# Designing a minibinder against a putative pre-16S rRNA nuclease

The target is a putative pre-16S rRNA nuclease from Pseudomonadota.

Target sequence: MNDHTCTYLAFDYGEKYIGVAVGSSHSRLAEPVTTLRGSAKNPDWVRISRLLEEWRPDALVVGLPLNMDGSDNPMTRAARAFGQSLKERYNLPLHMVDERLSTLAARDILNEAGVPMRRHKSRLDQVAAQTILQAFLNELPGETP

Starting binder: DEAAEYLYRAIFYFVQMRRSGDPAERRRLMEMIRRHIRRYRRAYRESPDPEDEEYREFYRIFKVLLRRFRRFLRRLLQ

Backbone model:
């Protein structure tokens, strides 16, 4: 049991904020942790280090906001750079998770509701780290009841 | 804001459930969606200002989510 339990911290990288979630391979449930101020250019590395000390993750997860055709955009490049910085600073395995279909589908619900996207986009971003991690945990091998 | 958090998390769990091909994963996500919907309803009723424009927008989003969730469940139960 304990030989195969891994703890994951996930980061949803945004322009002004970085969402953080935690989960394990055992429970396969993502839980929100916090939201950090900062971007790829100015990440709050002090607070990130404190989170790693608190949770002691075995691996890290970062959302990858690709264009629908699979190409990079400026946010994609920033997310990759952030992931590389995490890997260099903490020397932990890093997983990048494709966000394309989840983000688009969630926004489609908002559009159908007829609400102003700008008023709700930041709230979607605030919960996205949990969602990114949940998608990652759901695809882990070795849990086949 | 509690109501908003439950609503948006339920949206993402629903999106994940639609993409899943694994029945066990779908069962877990279904329970997460139901749980967050119940918590949204409670938080929405306890809102300090239900006439606020933002809270009316939450309710419109919730109605769309609930309709899509029920439609998807009907397809699974054929």
């Amino acid at each position: 049991m304990n030989d195969h339990t891994c703890t994951y911290l996930a980061f949803d990288y945004g322009e002004k904020y970085i969402g953080v979630a935690v989960g394990s391979s055992h429970s396969r449930l993502a839980e929100p942790v916090t939201t950090l101020r900062g971007s790829a250019k100015n990440p709050d590395w002090v607070r990130i280090s404190r989170l790693l000390e608190e949770w002691r993750p075995d691996a890290l997860v970062v959302g990858l906001p690709l264009n629908m055709d699979g190409s990079d955009n400026p946010m994609t490049r920033a997310a990759r750079a952030f992931g590389q910085s995490l890997k260099e600073r903490y020397n932990l395995p890093l997983h990048m998770v494709d966000e394309r279909l989840s983000t688009l589908a969630a926004r489609d619900i908002l559009n159908e509701a007829g609400v102003p996207m700008r008023r709700h986009k930041s709230r979607l971003d605030q919960v996205a780290a949990q969602t990114i991690l949940q998608a990652f945990l759901n695809e882990l091998p070795g849990e086949t009841p | 804001d509690e109501a908003a958090e439950y609503l948006y998390r339920a949206i993402f769990y629903f999106v994940q459930m639609r993409r899943s091909g694994d029945p066990a994963e779908r069962r877990r996500l279904m329970e997460m969606i139901r749980r967050h919907i119940r918590r949204y309803r409670r938080a929405y009723r306890e809102s300090p200002d239900p006439e606020d424009e933002e809270y009316r927008e939450f309710y419109r989003i919730f109605k769309v989510l609930l309709r899509r969730f029920r439609r998807f469940l009907r397809r699974l139960l054929q």

All structures and binding changes here come from a computational model judging predicted interfaces, not from measurements.

## Step 1: Arg8, Gln12, Tyr19 and Thr68

The binder gets arginine in place of Tyr8, glutamine in place of Phe12, tyrosine in place of Arg19 and threonine in place of Arg68. Predicted affinity falls sharply, with no reliable bound structure. In the binder's first helix, Tyr8 and Phe12 had covered the target's Leu124, a greasy spot that polar replacements probably suit poorly. Arg68's salt bridges are also removed. The starting binder remains the best design so far, and only improvements are carried forward.

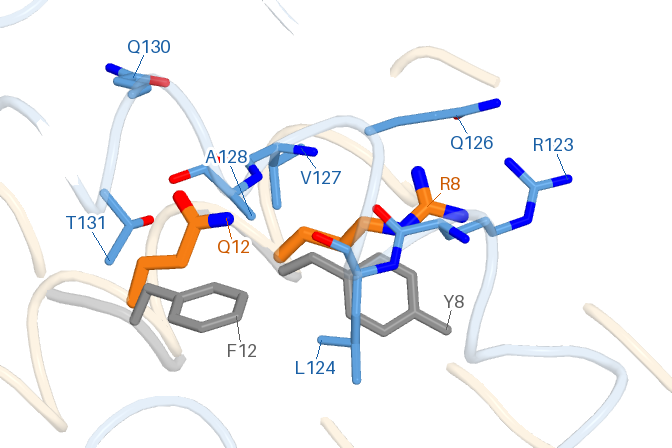
Gln12 and Arg8, overlaid on the earlier pose near target Arg123, Leu124 and Val127, with old side chains gray, new ones orange and target residues blue. Each close-up shows one of several predicted models, with close polar atoms joined by dashes; the text counts only contacts that most of the models share.

## Step 2: Ile53, Ser57, Leu61 and Lys67

The third helix takes isoleucine in place of Glu53, serine in place of Glu57, leucine in place of Ile61 and lysine in place of Arg67. This is predicted to be very damaging, and placement becomes uncertain. Serine cannot reproduce Glu57's salt bridge to the target's Arg119, one possible cause.

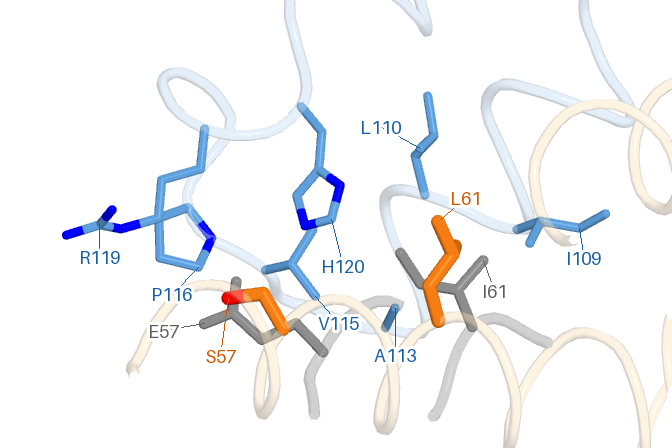
Leu61 and Ser57 near target Leu110, Val115, Arg119 and His120.

## Step 3: Ile12 and Gly61

With isoleucine in place of Phe12 and glycine in place of Ile61, predicted affinity drops steeply, leaving no trustworthy pose. Phe12 had rested on the target's Leu124 and Val127, and Ile61 on its Leu110 and Val115. Shrinking both probably leaves hydrophobic surface uncovered.

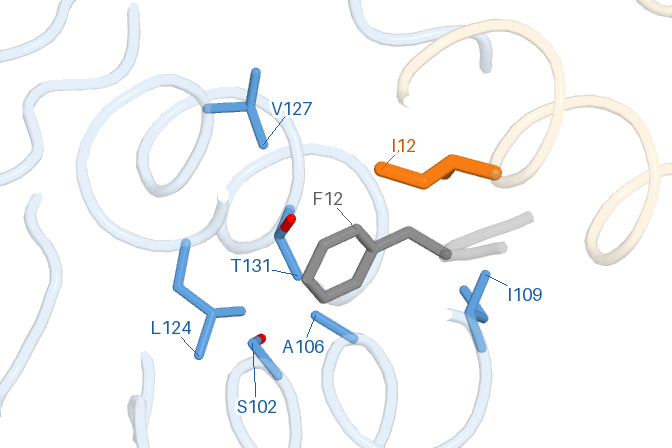
Ile12 near target Ala106, Leu124, Val127 and Thr131.

## Step 4: Trp13, Ile15 and Tyr58

Tryptophan in place of Tyr13, isoleucine in place of Val15 and tyrosine in place of Phe58 are together predicted to be advantageous. Trp13 trades a hydrogen bond to the target's Gln130 for packing against Leu29. Ile15 reaches the target's Ala106 as well as Ala105, while Tyr58 keeps His120 but leaves Arg123. The new nonpolar contacts may explain the gain, and all three mutations stay.

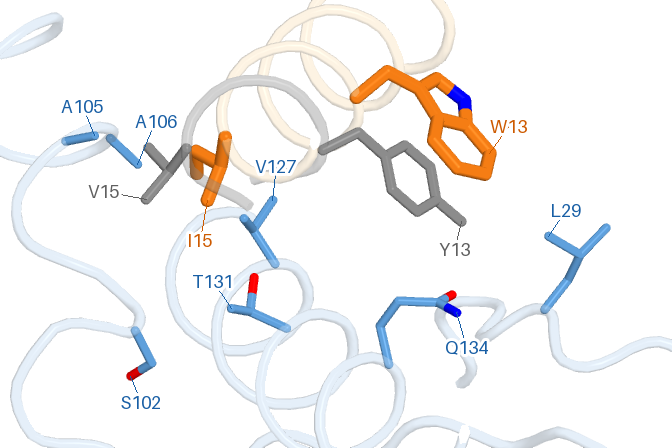
Ile15 and Trp13 with target Leu29, Ala105 and Ala106.

## Step 5: Leu8, Tyr28 and Phe61

Next come leucine in place of Tyr8, tyrosine in place of Arg28 and phenylalanine in place of Ile61. Predicted affinity falls far, and the model cannot settle on a complex. Leucine lacks Tyr8's ring and its hydrogen bond to the target's His120, and phenylalanine may fit poorly against Leu110 and Val115.

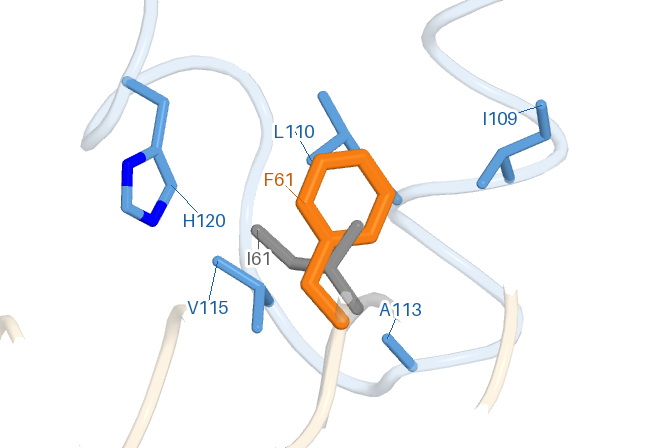
Phe61 near target Leu110, Val115 and His120.

## Step 6: Gly4, Asp57, Ala64 and Val73

Predictions for glycine in place of Ala4, aspartate in place of Glu57, alanine in place of Val64 and valine in place of Leu73 show affinity rising. The shorter Asp57 still bonds to the target's Arg119 and His120, and Ala64 still meets Ile109, Glu112 and Ala113. The binder's Asp1 gains a salt bridge to target Arg123. Smaller side chains may let the helices seat better, though none can be credited alone. This becomes the best design so far.

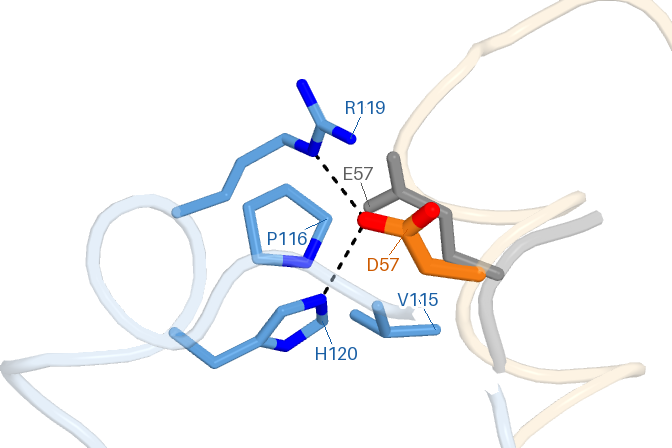
Asp57 beside target Val115, Arg119 and His120.

## Step 7: Glu27

Glutamate in place of Arg27 is predicted to be tolerated. Neither side chain at this second-helix position makes steady contact with the target, which probably explains why reversing the charge matters little. Arg27 stays.

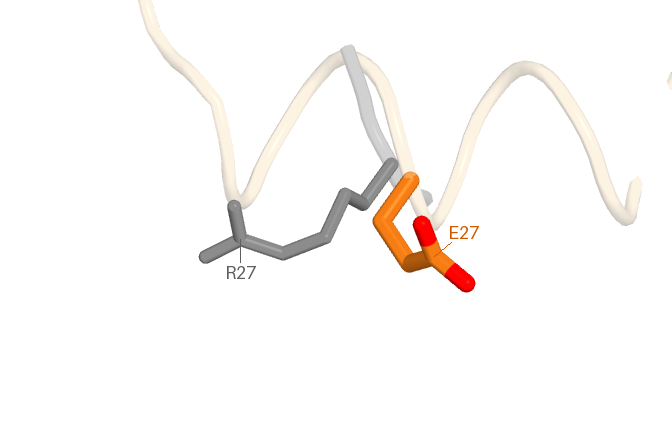
Glu27, with no target residue close enough to draw.

## Step 8: Asn1, Glu19 and Met67

With asparagine in place of Asp1, glutamate in place of Arg19 and methionine in place of Arg67, predicted affinity holds level. Salt bridges to the target's Arg123 and Glu112 disappear, as does a hydrogen bond to its Leu101 backbone. These links appear dispensable, but the mutations bring no gain and are dropped.

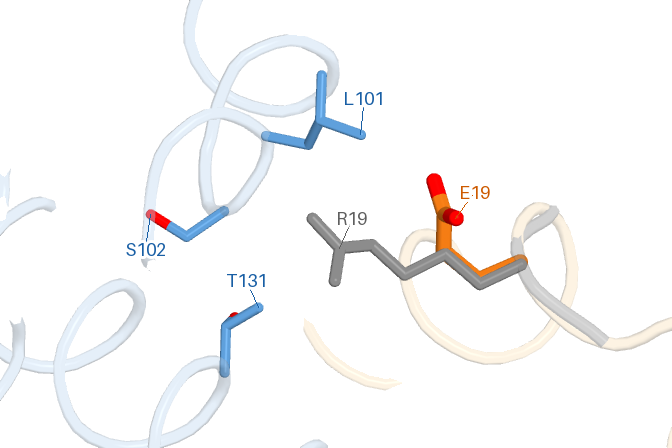
Glu19 near target Leu101, Ser102 and Thr131.

## Step 9: Gln14, Tyr53 and Gly57

Glutamine in place of Phe14, tyrosine in place of Glu53 and glycine in place of Asp57 are predicted to be severely damaging. Both acids had paired with the target's Arg119, so that charge loses its partners. The hydrogen bond to target His120 goes too, and Gln14 only grazes Ile109, where Phe14 had packed.

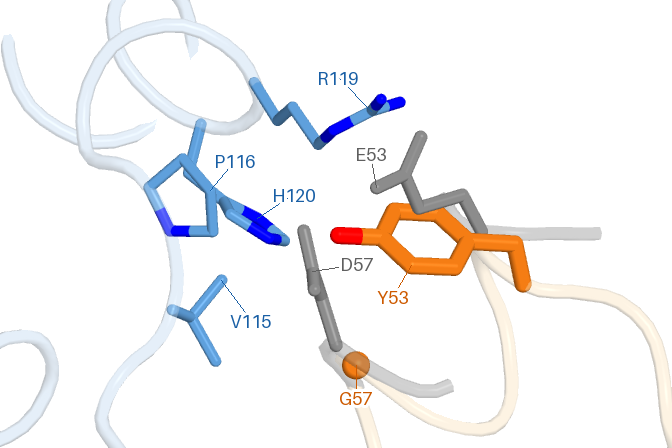
Gly57 and Tyr53 near target Val115, Arg119 and His120.

## Step 10: Leu5 and Val64

Given leucine in place of Glu5 and valine in place of Ala64, the binder's predicted affinity falls a long way. Val64 meets the same target residues as alanine, but the binder's Phe14 and Leu65 lose hold of target Ile109. Valine was present in earlier designs, so crowding is only a tentative explanation. Losing an acid near the target's Arg123 may also matter.

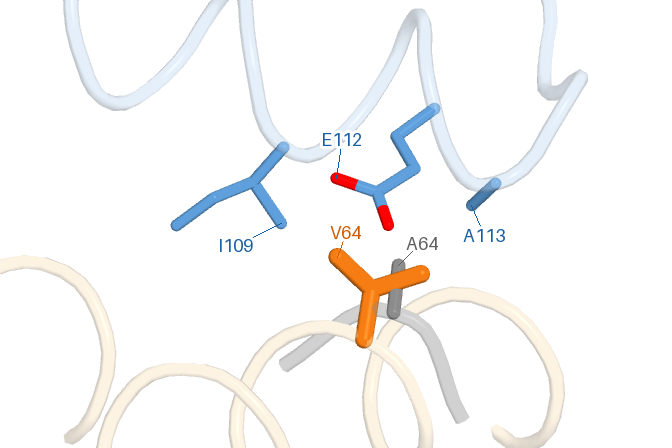
Val64 against target Ile109, Glu112 and Ala113.

## Step 11: Glu16, Ile54, Lys67 and Tyr68

Glutamate in place of Gln16, isoleucine in place of Glu54, lysine in place of Arg67 and tyrosine in place of Arg68 are predicted to be tolerated. Lys67 preserves a salt bridge to the target's Glu112, while Tyr68 gives one up but still lies against Asp108 and Ile109. This edge seems permissive. None of the mutations is kept.

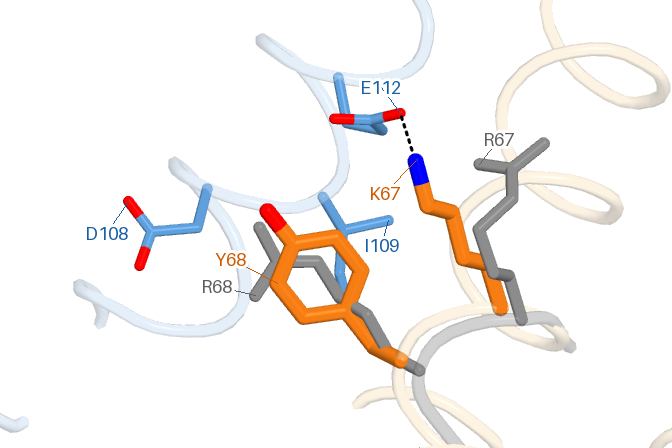
Tyr68 and Lys67 beside target Asp108, Ile109 and Glu112.

## Step 12: Tyr4, His12 and Leu19

Tyrosine in place of Gly4, histidine in place of Phe12 and leucine in place of Arg19 send predicted affinity sharply down. His12 hydrogen-bonds to the target's Thr131 but gives up phenylalanine's packing on Gln130 and Gln134, perhaps a poor trade. Tyr4 leans on target Arg123, which loses its salt bridge to the binder's Asp1.

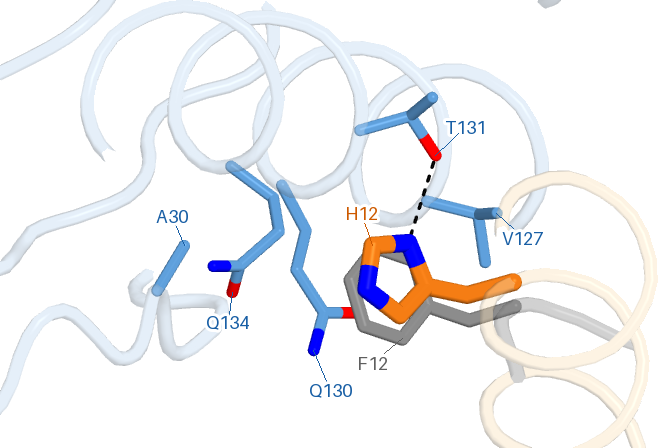
His12 among target Val127, Gln130, Thr131 and Gln134.

## Step 13: Glu57, Val60 and Leu64

Glutamate in place of Asp57, valine in place of Arg60 and leucine in place of Ala64 are predicted to be highly damaging, with no dependable pose. Glu57 served in earlier designs, which casts suspicion on the other two. Leucine may be too bulky for alanine's spot against the target's Ile109 and Ala113.

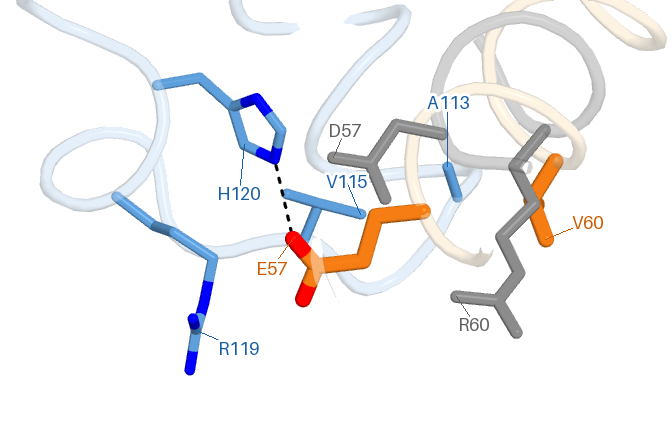
Glu57 and Val60 near target Ala113, Val115 and Arg119.

## Step 14: Leu12, Glu57 and Asn65

Here the binder has leucine in place of Phe12, glutamate in place of Asp57 and asparagine in place of Leu65. Predicted affinity plunges, and the bound arrangement is unclear. Asparagine is a polar substitute for Leu65's contact with the target's Ile109. Every replacement of Phe12 has accompanied a large predicted loss, though always alongside other mutations.

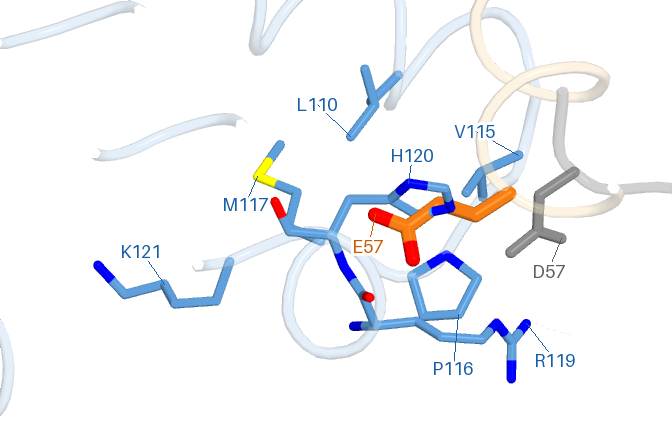
Glu57, overlaid on the earlier pose near target Val115, Arg119 and His120.

## Step 15: Asn57 and Glu67

The combination of asparagine in place of Asp57 and glutamate in place of Arg67 is predicted to be very damaging. Asn57 is about aspartate's size but uncharged, and it loses the bonds to the target's Arg119 and His120. Glu67 puts a negative charge beside target Glu112. Since a neutral residue at 67 was tolerated in step 8, the likely causes are this repulsion, the missing acid at 57, or both.

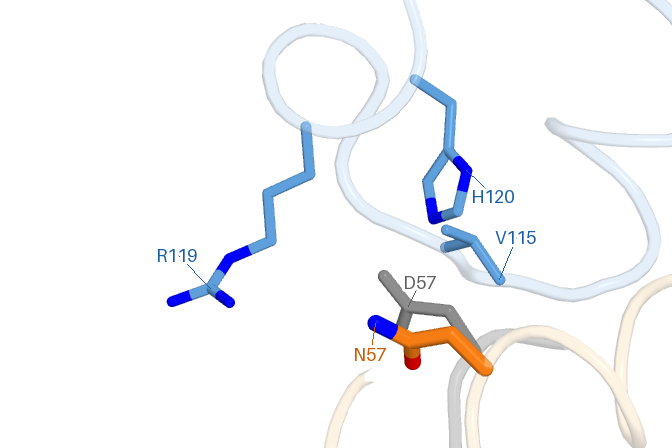
Asn57 near target Val115, Arg119 and His120.

## Step 16: Asp5 and Gln9

With aspartate in place of Glu5 and glutamine in place of Arg9, predicted affinity rises. Both old side chains only brushed the target. Asp5 now forms a salt bridge with its Arg123, and Gln9 rests on Pro32 and hydrogen-bonds to Gln130. These shorter side chains seem better matched to their partners, and both are carried forward.

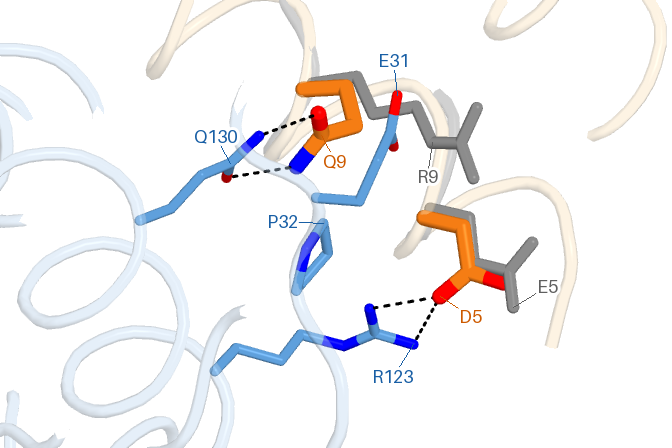
Gln9 and Asp5 with target Pro32, Arg123 and Gln130.

## Step 17: Lys15

Lysine in place of Ile15 is predicted to be damaging. It adds hydrogen bonding to the target's Thr103, but the binder's Phe14 and Ala64 slip off target Ile109, and Ile61 off His120. Accommodating the long, charged side chain apparently costs more packing than it repays, so Ile15 stays.

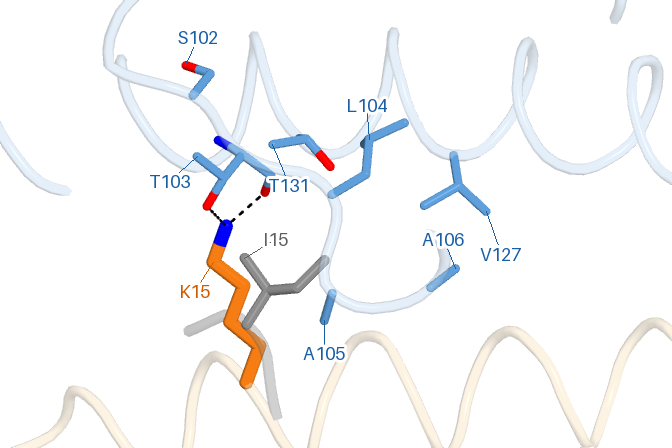
Lys15 near target Thr103, Ala105 and Ala106.

## Step 18: Pro8, Phe16, Ala53 and Gln60

Proline in place of Tyr8, phenylalanine in place of Gln16, alanine in place of Glu53 and glutamine in place of Arg60 lower predicted affinity greatly, and no convincing complex emerges. Proline removes the ring that lay on the target's His120 and Leu124 and may distort the first helix. Ala53 also cannot pair with target Arg119.

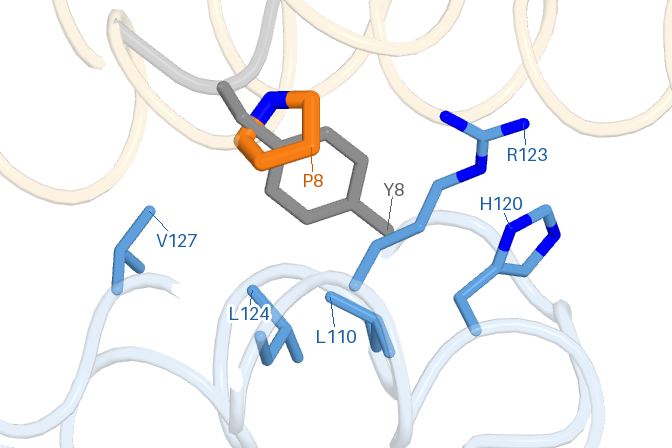
Pro8 near target His120, Arg123, Leu124 and Val127.

## Step 19: Trp8

Tryptophan in place of Tyr8 is predicted to be advantageous. It gives up the hydrogen bond to the target's His120 and the contact with Val127, but keeps packing against His120, Arg123 and Leu124 and reaches Leu110. The binder's Phe12 picks up Val127. This lone mutation suggests that a broad aromatic surface matters more here than tyrosine's hydroxyl, and it is kept.

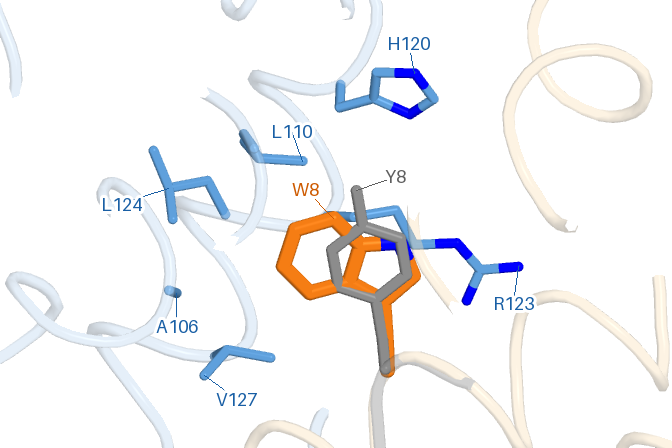
Trp8 among target Leu110, His120, Arg123 and Leu124.

## What this target wants from a binder

The best design overall combines steps 4, 6, 16 and 19. Its predicted affinity is far above the starting binder's, and its interface is modelled with confidence.

Final binder: DEAGDYLWQAIFWFIQMRRSGDPAERRRLMEMIRRHIRRYRRAYRESPDPEDEEYRDYYRIFKALLRRFRRFVRRLLQ

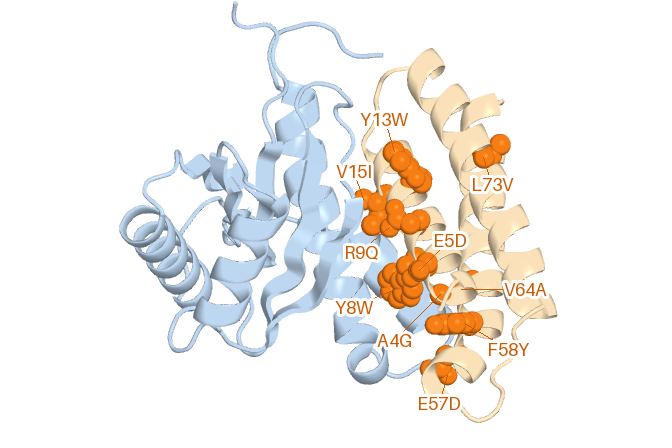
The final complex, with the target pale blue, the binder pale orange and side chains that differ from the start as orange spheres.

The predictions favor a hydrophobic core supplied by the binder's first and third helices. Position 8 suits a large aromatic, preferably tryptophan, against the target's Leu110, His120 and Leu124. Phenylalanine at 12 covers target Val127, and isoleucine at 61 covers Leu110 and Val115. Nonpolar residues at 11, 14 and 65, with a small alanine at 64, surround the target's Ile109.

Around that core, the predictions favor acids at 53 and 57 for the target's Arg119, aspartate at 5 for its Arg123 and glutamine at 9 for its Gln130. Binder positions 19, 27, 67 and 68 appear more forgiving.

They disfavor lysine at 15 and, on evidence from combined mutations, losing the ring at 8, replacing Phe12 or Ile61, neutralizing 57, enlarging 64, or placing an acid at 67 beside the target's Glu112.